Mutations in a minibinder against a cold shock domain protein

The target is a cold shock domain-containing protein from Limosilactobacillus.

Target sequence: MLTGTVKQYDQQKGWGFISIPHEPAVYVHARGIMPYDRHELRSGDRVSLVVIQGKRGPQAARVKIIR

Starting binder sequence: SREARLVYNFSFQLRTFANHKVAELEEMVEAGKSRAELEAFAEEVIKDEKGILEVFIKDKKATEEEAAAIREAAEVLIEETKARIRKVMQ

A model of the two together, with the target as the first chain:
């Protein structure tokens, strides 16, 4: 489980990036965000996440806003 | 060097974005989306790549020299995305 900061996330487009110190930003799609937080996620939010290696490359999963 | 790490990190981020978006476009083609829908999606992908570039430069507080290197890498990568899109839509 990692901690990151949402850099850009557009509710209408359903994607964004999560910044993790010393690493390239990780792509996040809306489906990777826990349902409770999916419609509240905004740029600047601190989040917990895991990174999965998918067919299309790395992406964020199990994303939760840290409150 | 800091410049080299920024160019690497930017390039990785942009290629990851492109991989996801090109895969989405492939799915749209398989689903029988109209040419107009495909073209609109493709145009948005390129616009978004340019936006990612500008956000990255600002967020990292890139120096003038660093930003020039990143923009140069972006130019190459965006043309690669366009080529991948053309191949999918042929």
């Amino acid at each position: 489980m990692l901690t990151g900061t949402v850099k850009q996330y557009d509710q209408q487009k359903g994607w964004g990036f999560i910044s993790i110190p010393h690493e390239p930003a990780v792509y996040v799609h809306a489906r990777g965000i826990m349902p409770y937080d999916r419609h509240e996620l905004r740029s600047g939010d601190r989040v917990s996440l895991v990174v999965i290696q998918g067919k299309r490359g790395p992406q964020a999963a199990r994303v939760k806003i840290i409150r | 060097s800091r410049e080299a790490r920024l160019v690497y990190n930017f390039s990785f981020q942009l290629r990851t974005f492109a991989n996801h978006k090109v895969a989405e476009l492939e799915e749209m083609v398989e689903a029988g989306k109209s040419r107009a829908e495909l073209e609109a999606f493709a145009e948005e992908v390129i616009k978004d790549e340019k936006g990612i570039l500008e956000v990255f430069i600002k967020d990292k507080k890139a120096t003038e020299e660093e930003a020039a290197a990143i923009r140069e890498a972006a130019e190459v990568l965006i043309e690669e995305t366009k080529a991948r899109i053309r191949k999918v839509m042929q």

All structures and binding changes described here are computed predictions, not measurements.

1. What does T16S+H20F do to the starting binder, whose T16 grazes target Y27 and P58 and whose H20 rests against target Y27, R56 and Q59? The pair is computed to be favorable and gives the best design so far. Binder S16 remains a marginal contact, while F20 keeps the histidine's partners and adds target P58. A nonpolar ring plausibly suits this tyrosine and proline surface, though the trial does not separate the mutations.

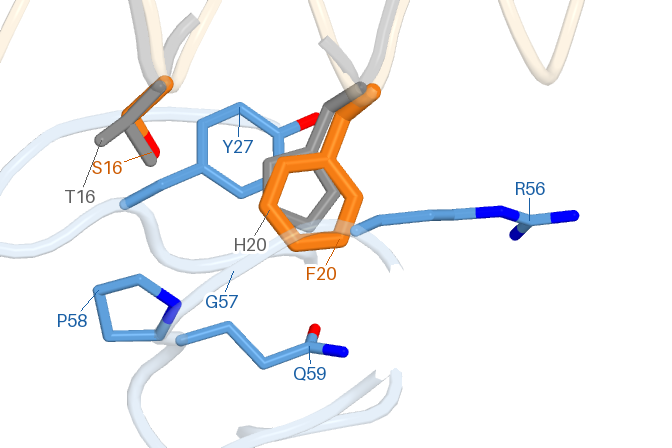
T16S+H20F beside target Y27, R56, G57, P58 and Q59, with old side chains gray, new ones orange and target residues blue. Each close-up shows one of several predicted models, with close polar atoms joined by dashes; some don't hold up in repeat predictions, and the text doesn't count them.

2. Binder F17 lies against target W15, F17 and Y27, and binder D59 forms a salt bridge with target K7. How does F17Q+D59Y fare? It comes out far behind in the prediction and is dropped. The binder cannot be placed reliably, so its new contacts are unknown. Losing the aromatic packing, the charge pair or both could be responsible.

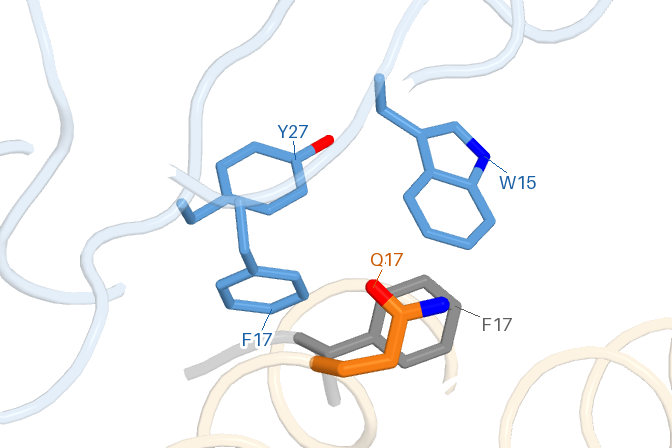
Binder F17Q with target W15, F17 and Y27.

3. What follows from A23G+E24D, where binder A23 touches target R56 and binder E24 has no lasting partner? The variant is predicted to bind more tightly, and both mutations are carried forward. Target R56 now forms a salt bridge with binder D24 and hydrogen bonds with the backbone of binder G23 and F20, although binder D48 loses its packing against target K13. Removing a methyl group and shortening the acid may together let the arginine settle against the helix.

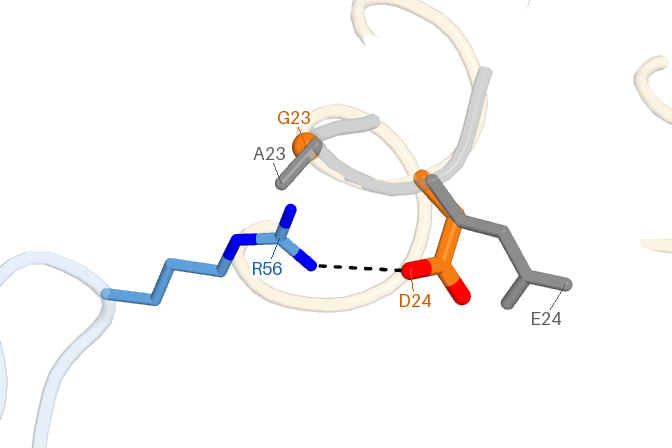
A23G+E24D with target R56.

4. Binder F20 now contacts target Y27 and the stretch from R56 to Q59, while binder D24 pairs with that arginine. What is the effect of F20W+D24Y? It is computed to be strongly unfavorable and is not kept. Binder W20 reaches target H29 but leaves G57, P58 and Q59. Binder Y24 only brushes target R56, and binder G23 loses its hydrogen bond. Either the bulkier ring or the missing charge may disrupt this site.

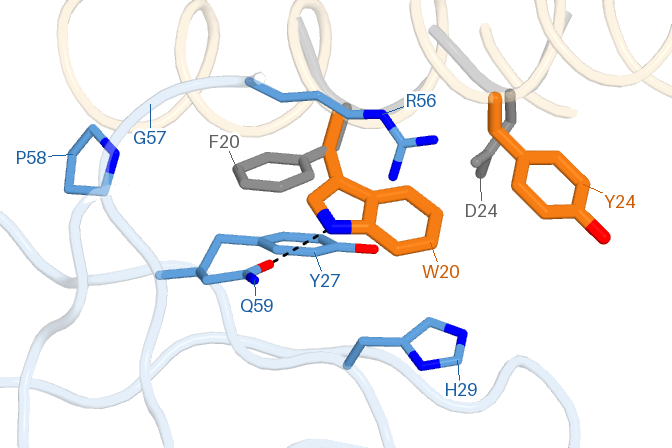
F20W+D24Y with target Y27, H29, R56, G57, P58 and Q59.

5. How does N9V+E27W compare, given that binder N9 sits against target P24 and binder E27 forms a salt bridge with target R56? It falls behind the best design so far in the prediction. Binder V9 still meets target P24, but binder W27 finds no stable partner and binder Q13 slips off target A25. The lost salt bridge is a plausible cause, though the valine may contribute.

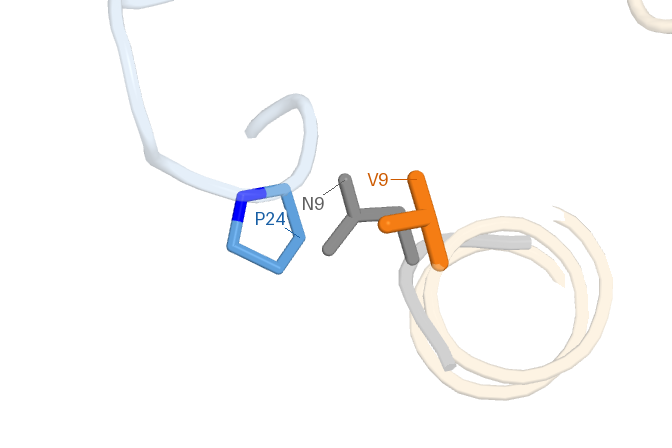
N9V with target P24.

6. Binder Q13 hydrogen bonds to target Q8 and touches target F17 and A25, while binder K21 lies against target W15. What happens with Q13I+K21Y? Predicted binding is much weaker, and the pair is set aside. No dependable arrangement of the complex emerges. Isoleucine cannot make the glutamine's side-chain hydrogen bond, but either mutation could be at fault.

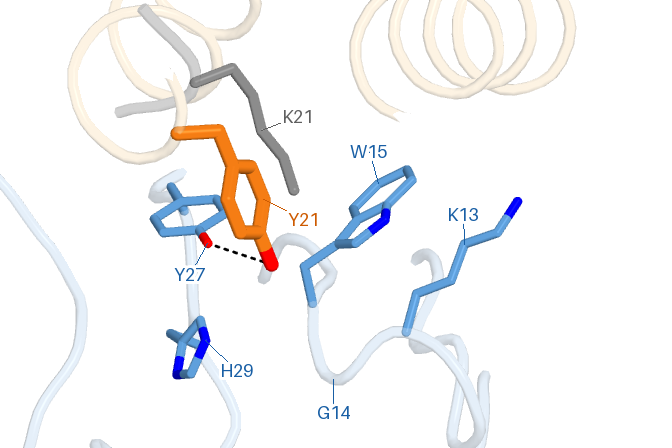
K21Y with target K13, G14, W15, Y27 and H29.

7. What about F12W+K21Y, which replaces the same lysine along with binder F12, a neighbor of target P24 and P58? This pair is computed to be unfavorable and is dropped. Binder W12 keeps both prolines, and binder Y21 touches target W15 and hydrogen bonds to target Y27. However, binder F17 loses target Y27 and binder F20 loses target P58, so the new rings may displace existing packing. The milder loss suggests that Q13I contributes to the outcome of trial 6.

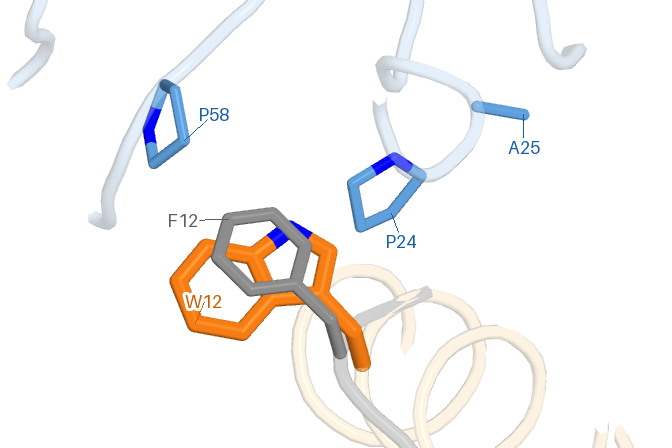
F12W with target P24, A25 and P58.

8. Binder F17 covers target W15, F17 and Y27, and binder F20 spans target Y27 and R56 through Q59. Where does F17I+F20Y land? It comes out behind in the prediction, so both phenylalanines stay. Binder I17 retains the same partners, while binder Y20 loses target P58 and gains hydrogen bonds to target Q59 and the G57 backbone. Those bonds may not repay the lost packing, or isoleucine may fit the aromatic surface less well.

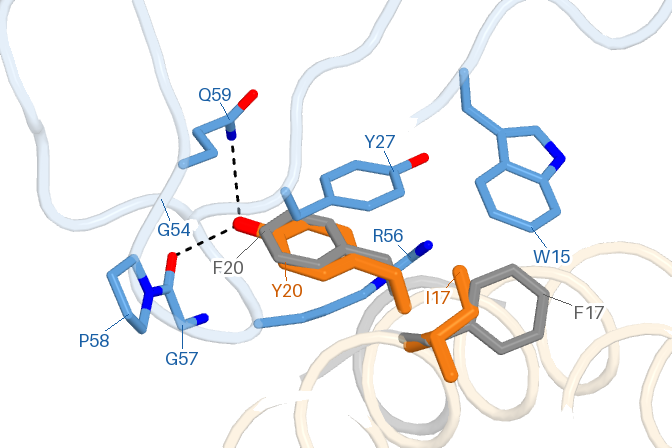
F17I+F20Y with target W15, Y27, G54, R56, G57, P58 and Q59.

9. Binder E72, on the third helix, makes no sustained contact with the target. What does E72A do? It is predicted to tighten binding and joins the best design so far. The alanine makes no sustained contact either, so the contacts do not explain the gain.

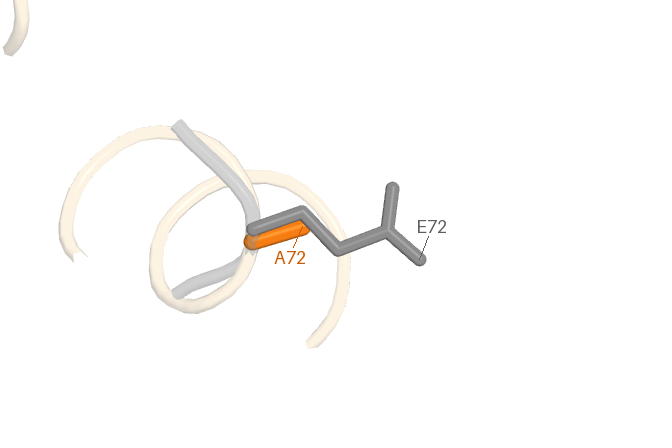
E72A, with no target residue near enough to draw.

10. How does S16T+F20H fare, with binder S16 skimming target Y27 and P58, and binder F20 lying against target Y27 and R56 through Q59? The variant is predicted to bind more weakly and is not kept. Binder T16 now packs against target P58. Binder H20 hydrogen bonds to that proline's backbone but no longer packs against it or target G57. As in trial 1, a nonpolar ring seems the better match, though the two positions again change together.

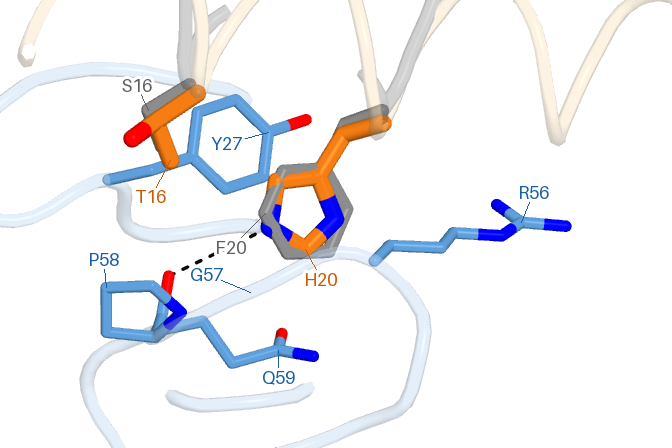
S16T+F20H with target Y27, R56, G57, P58 and Q59.

11. What results from F20H+D24E, which replaces that same ring and lengthens the binder acid paired with target R56? The computed effect is unfavorable, and the best design so far stands. Binder H20 packs only against target Y27, R56 and Q59, and binder E24 hardly reaches the arginine. The charge is unchanged, so side-chain length may govern this salt bridge, although the histidine could also account for the outcome.

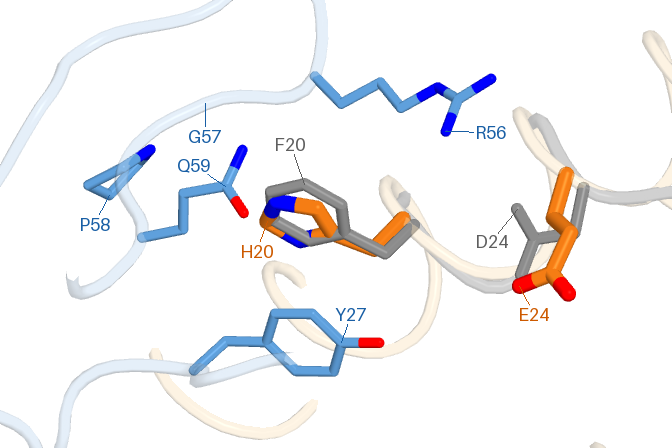
F20H+D24E with target Y27, R56, G57, P58 and Q59.

12. On the binder's second helix, E44 forms a salt bridge with target K13, and I57 has no regular target contact. What does E44D+I57L bring? It comes out ahead in the prediction, and both mutations are kept. Binder D44 preserves the salt bridge and binder L57 stays out of the interface, so the contacts leave the gain unexplained.

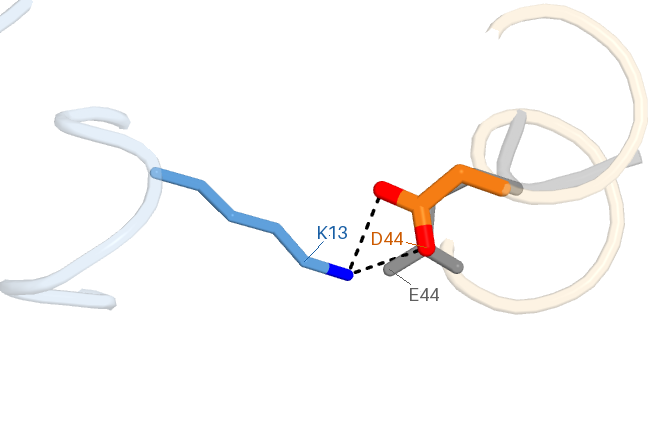
E44D with target K13.

13. Binder K21 rests against target W15. How does the design respond to K21G? It is predicted to bind far more weakly, so the lysine stays. The glycine has no lasting contact, binder F17 loses target F17 and Y27, and binder F20 loses target G57. The lysine's hydrocarbon stem probably covers the tryptophan and supports nearby packing, and glycine may also loosen the helix.

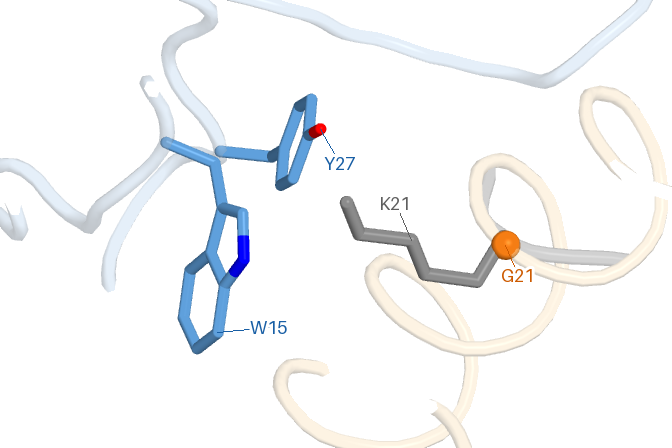
K21G with target W15 and Y27.

14. Binder E27 and D59 form salt bridges with target R56 and K7, respectively. What is the effect of E27R+D59N? It is computed to be strongly unfavorable and is discarded. Binder N59 hydrogen bonds to the backbone of target K7, while binder R27 brings a positive charge near target R56. That target arginine pairs with binder E26 and gives up its bonds to binder F20, G23 and D24. Repulsion likely redirects it, and the lost lysine pairing may add to the cost.

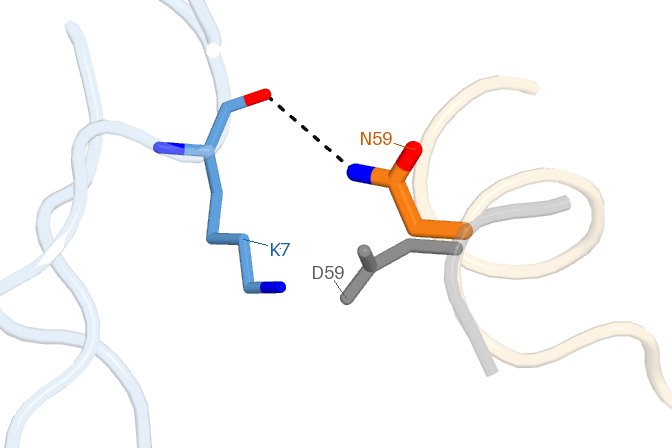
D59N with target K7.

15. What happens with F17P+E27L, which replaces the binder's ring on target W15, F17 and Y27 and one of its acids beside target R56? The variant trails far behind in the prediction and is dropped. Its position on the target is too uncertain to assign contacts. Proline removes the aromatic ring and may distort the first helix, while leucine cannot form a salt bridge.

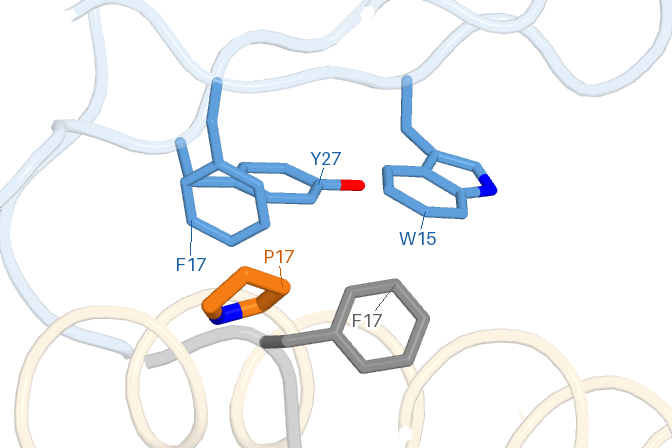
Binder F17P, laid onto the earlier design's pose, with target W15, F17 and Y27.

16. Binder D24 forms a salt bridge with target R56. What does D24Y do alone? Predicted binding is much weaker, and the aspartate is retained. The tyrosine only grazes the arginine, which also loses its hydrogen bond to the backbone of binder F20. The short acid probably holds the arginine in place. This mutation could by itself account for trial 4, leaving the effect of F20W uncertain.

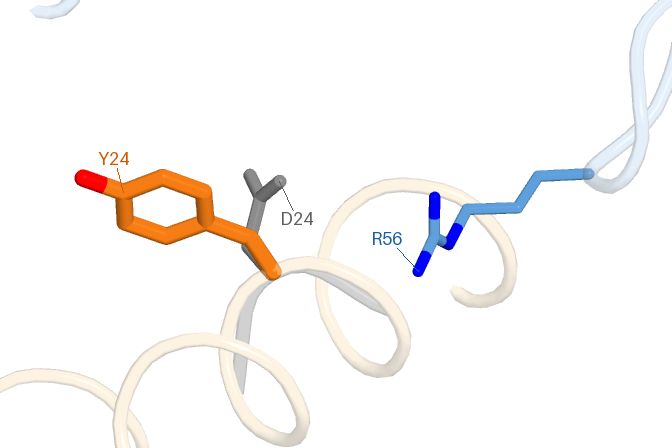
D24Y with target R56.

The best design overall carries T16S+H20F+A23G+E24D+E44D+I57L+E72A. It comes out far ahead of the start in the prediction, with a confidently modelled interface.

Final binder sequence: SREARLVYNFSFQLRSFANFKVGDLEEMVEAGKSRAELEAFAEDVIKDEKGILEVFLKDKKATEEEAAAIRAAAEVLIEETKARIRKVMQ

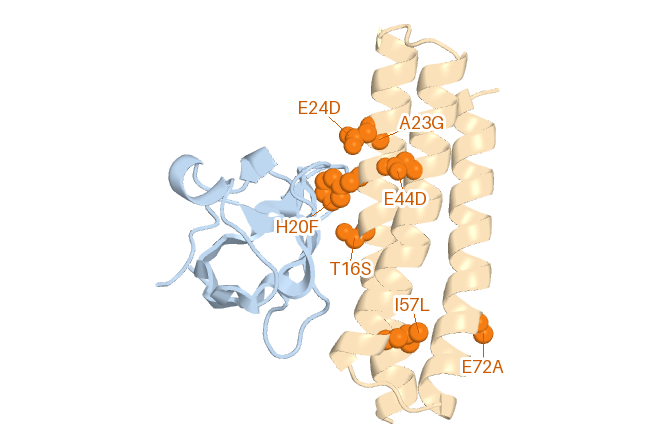
The final complex, with the target pale blue, the binder pale orange and side chains that differ from the start as orange spheres.

The predictions favor a binder whose first helix covers the target's exposed rings. That means phenylalanine at binder position 17 against target W15, F17 and Y27, another at position 20 against target Y27 and P58, and a long side chain such as lysine at 21 over target W15. Binder N9, F12, Q13, I52 and V55 extend this surface. Around it, the favored designs meet positive charges with acids: binder D24 and E27 for target R56, binder D44 and D48 for target K13, and binder D59 for target K7. Glycine at binder position 23 appears to leave the arginine room to reach the backbone.

Among interface positions, the evidence is most direct for binder K21 and D24, since the others tested change only in pairs. The predictions argue against removing the side chain at 21 or placing a bulky neutral ring at 24. With less certainty, they also disfavor replacing either central phenylalanine or binder Q13, putting proline in the first helix, and giving up the acids at 27 and 59, especially for a positive charge beside target R56.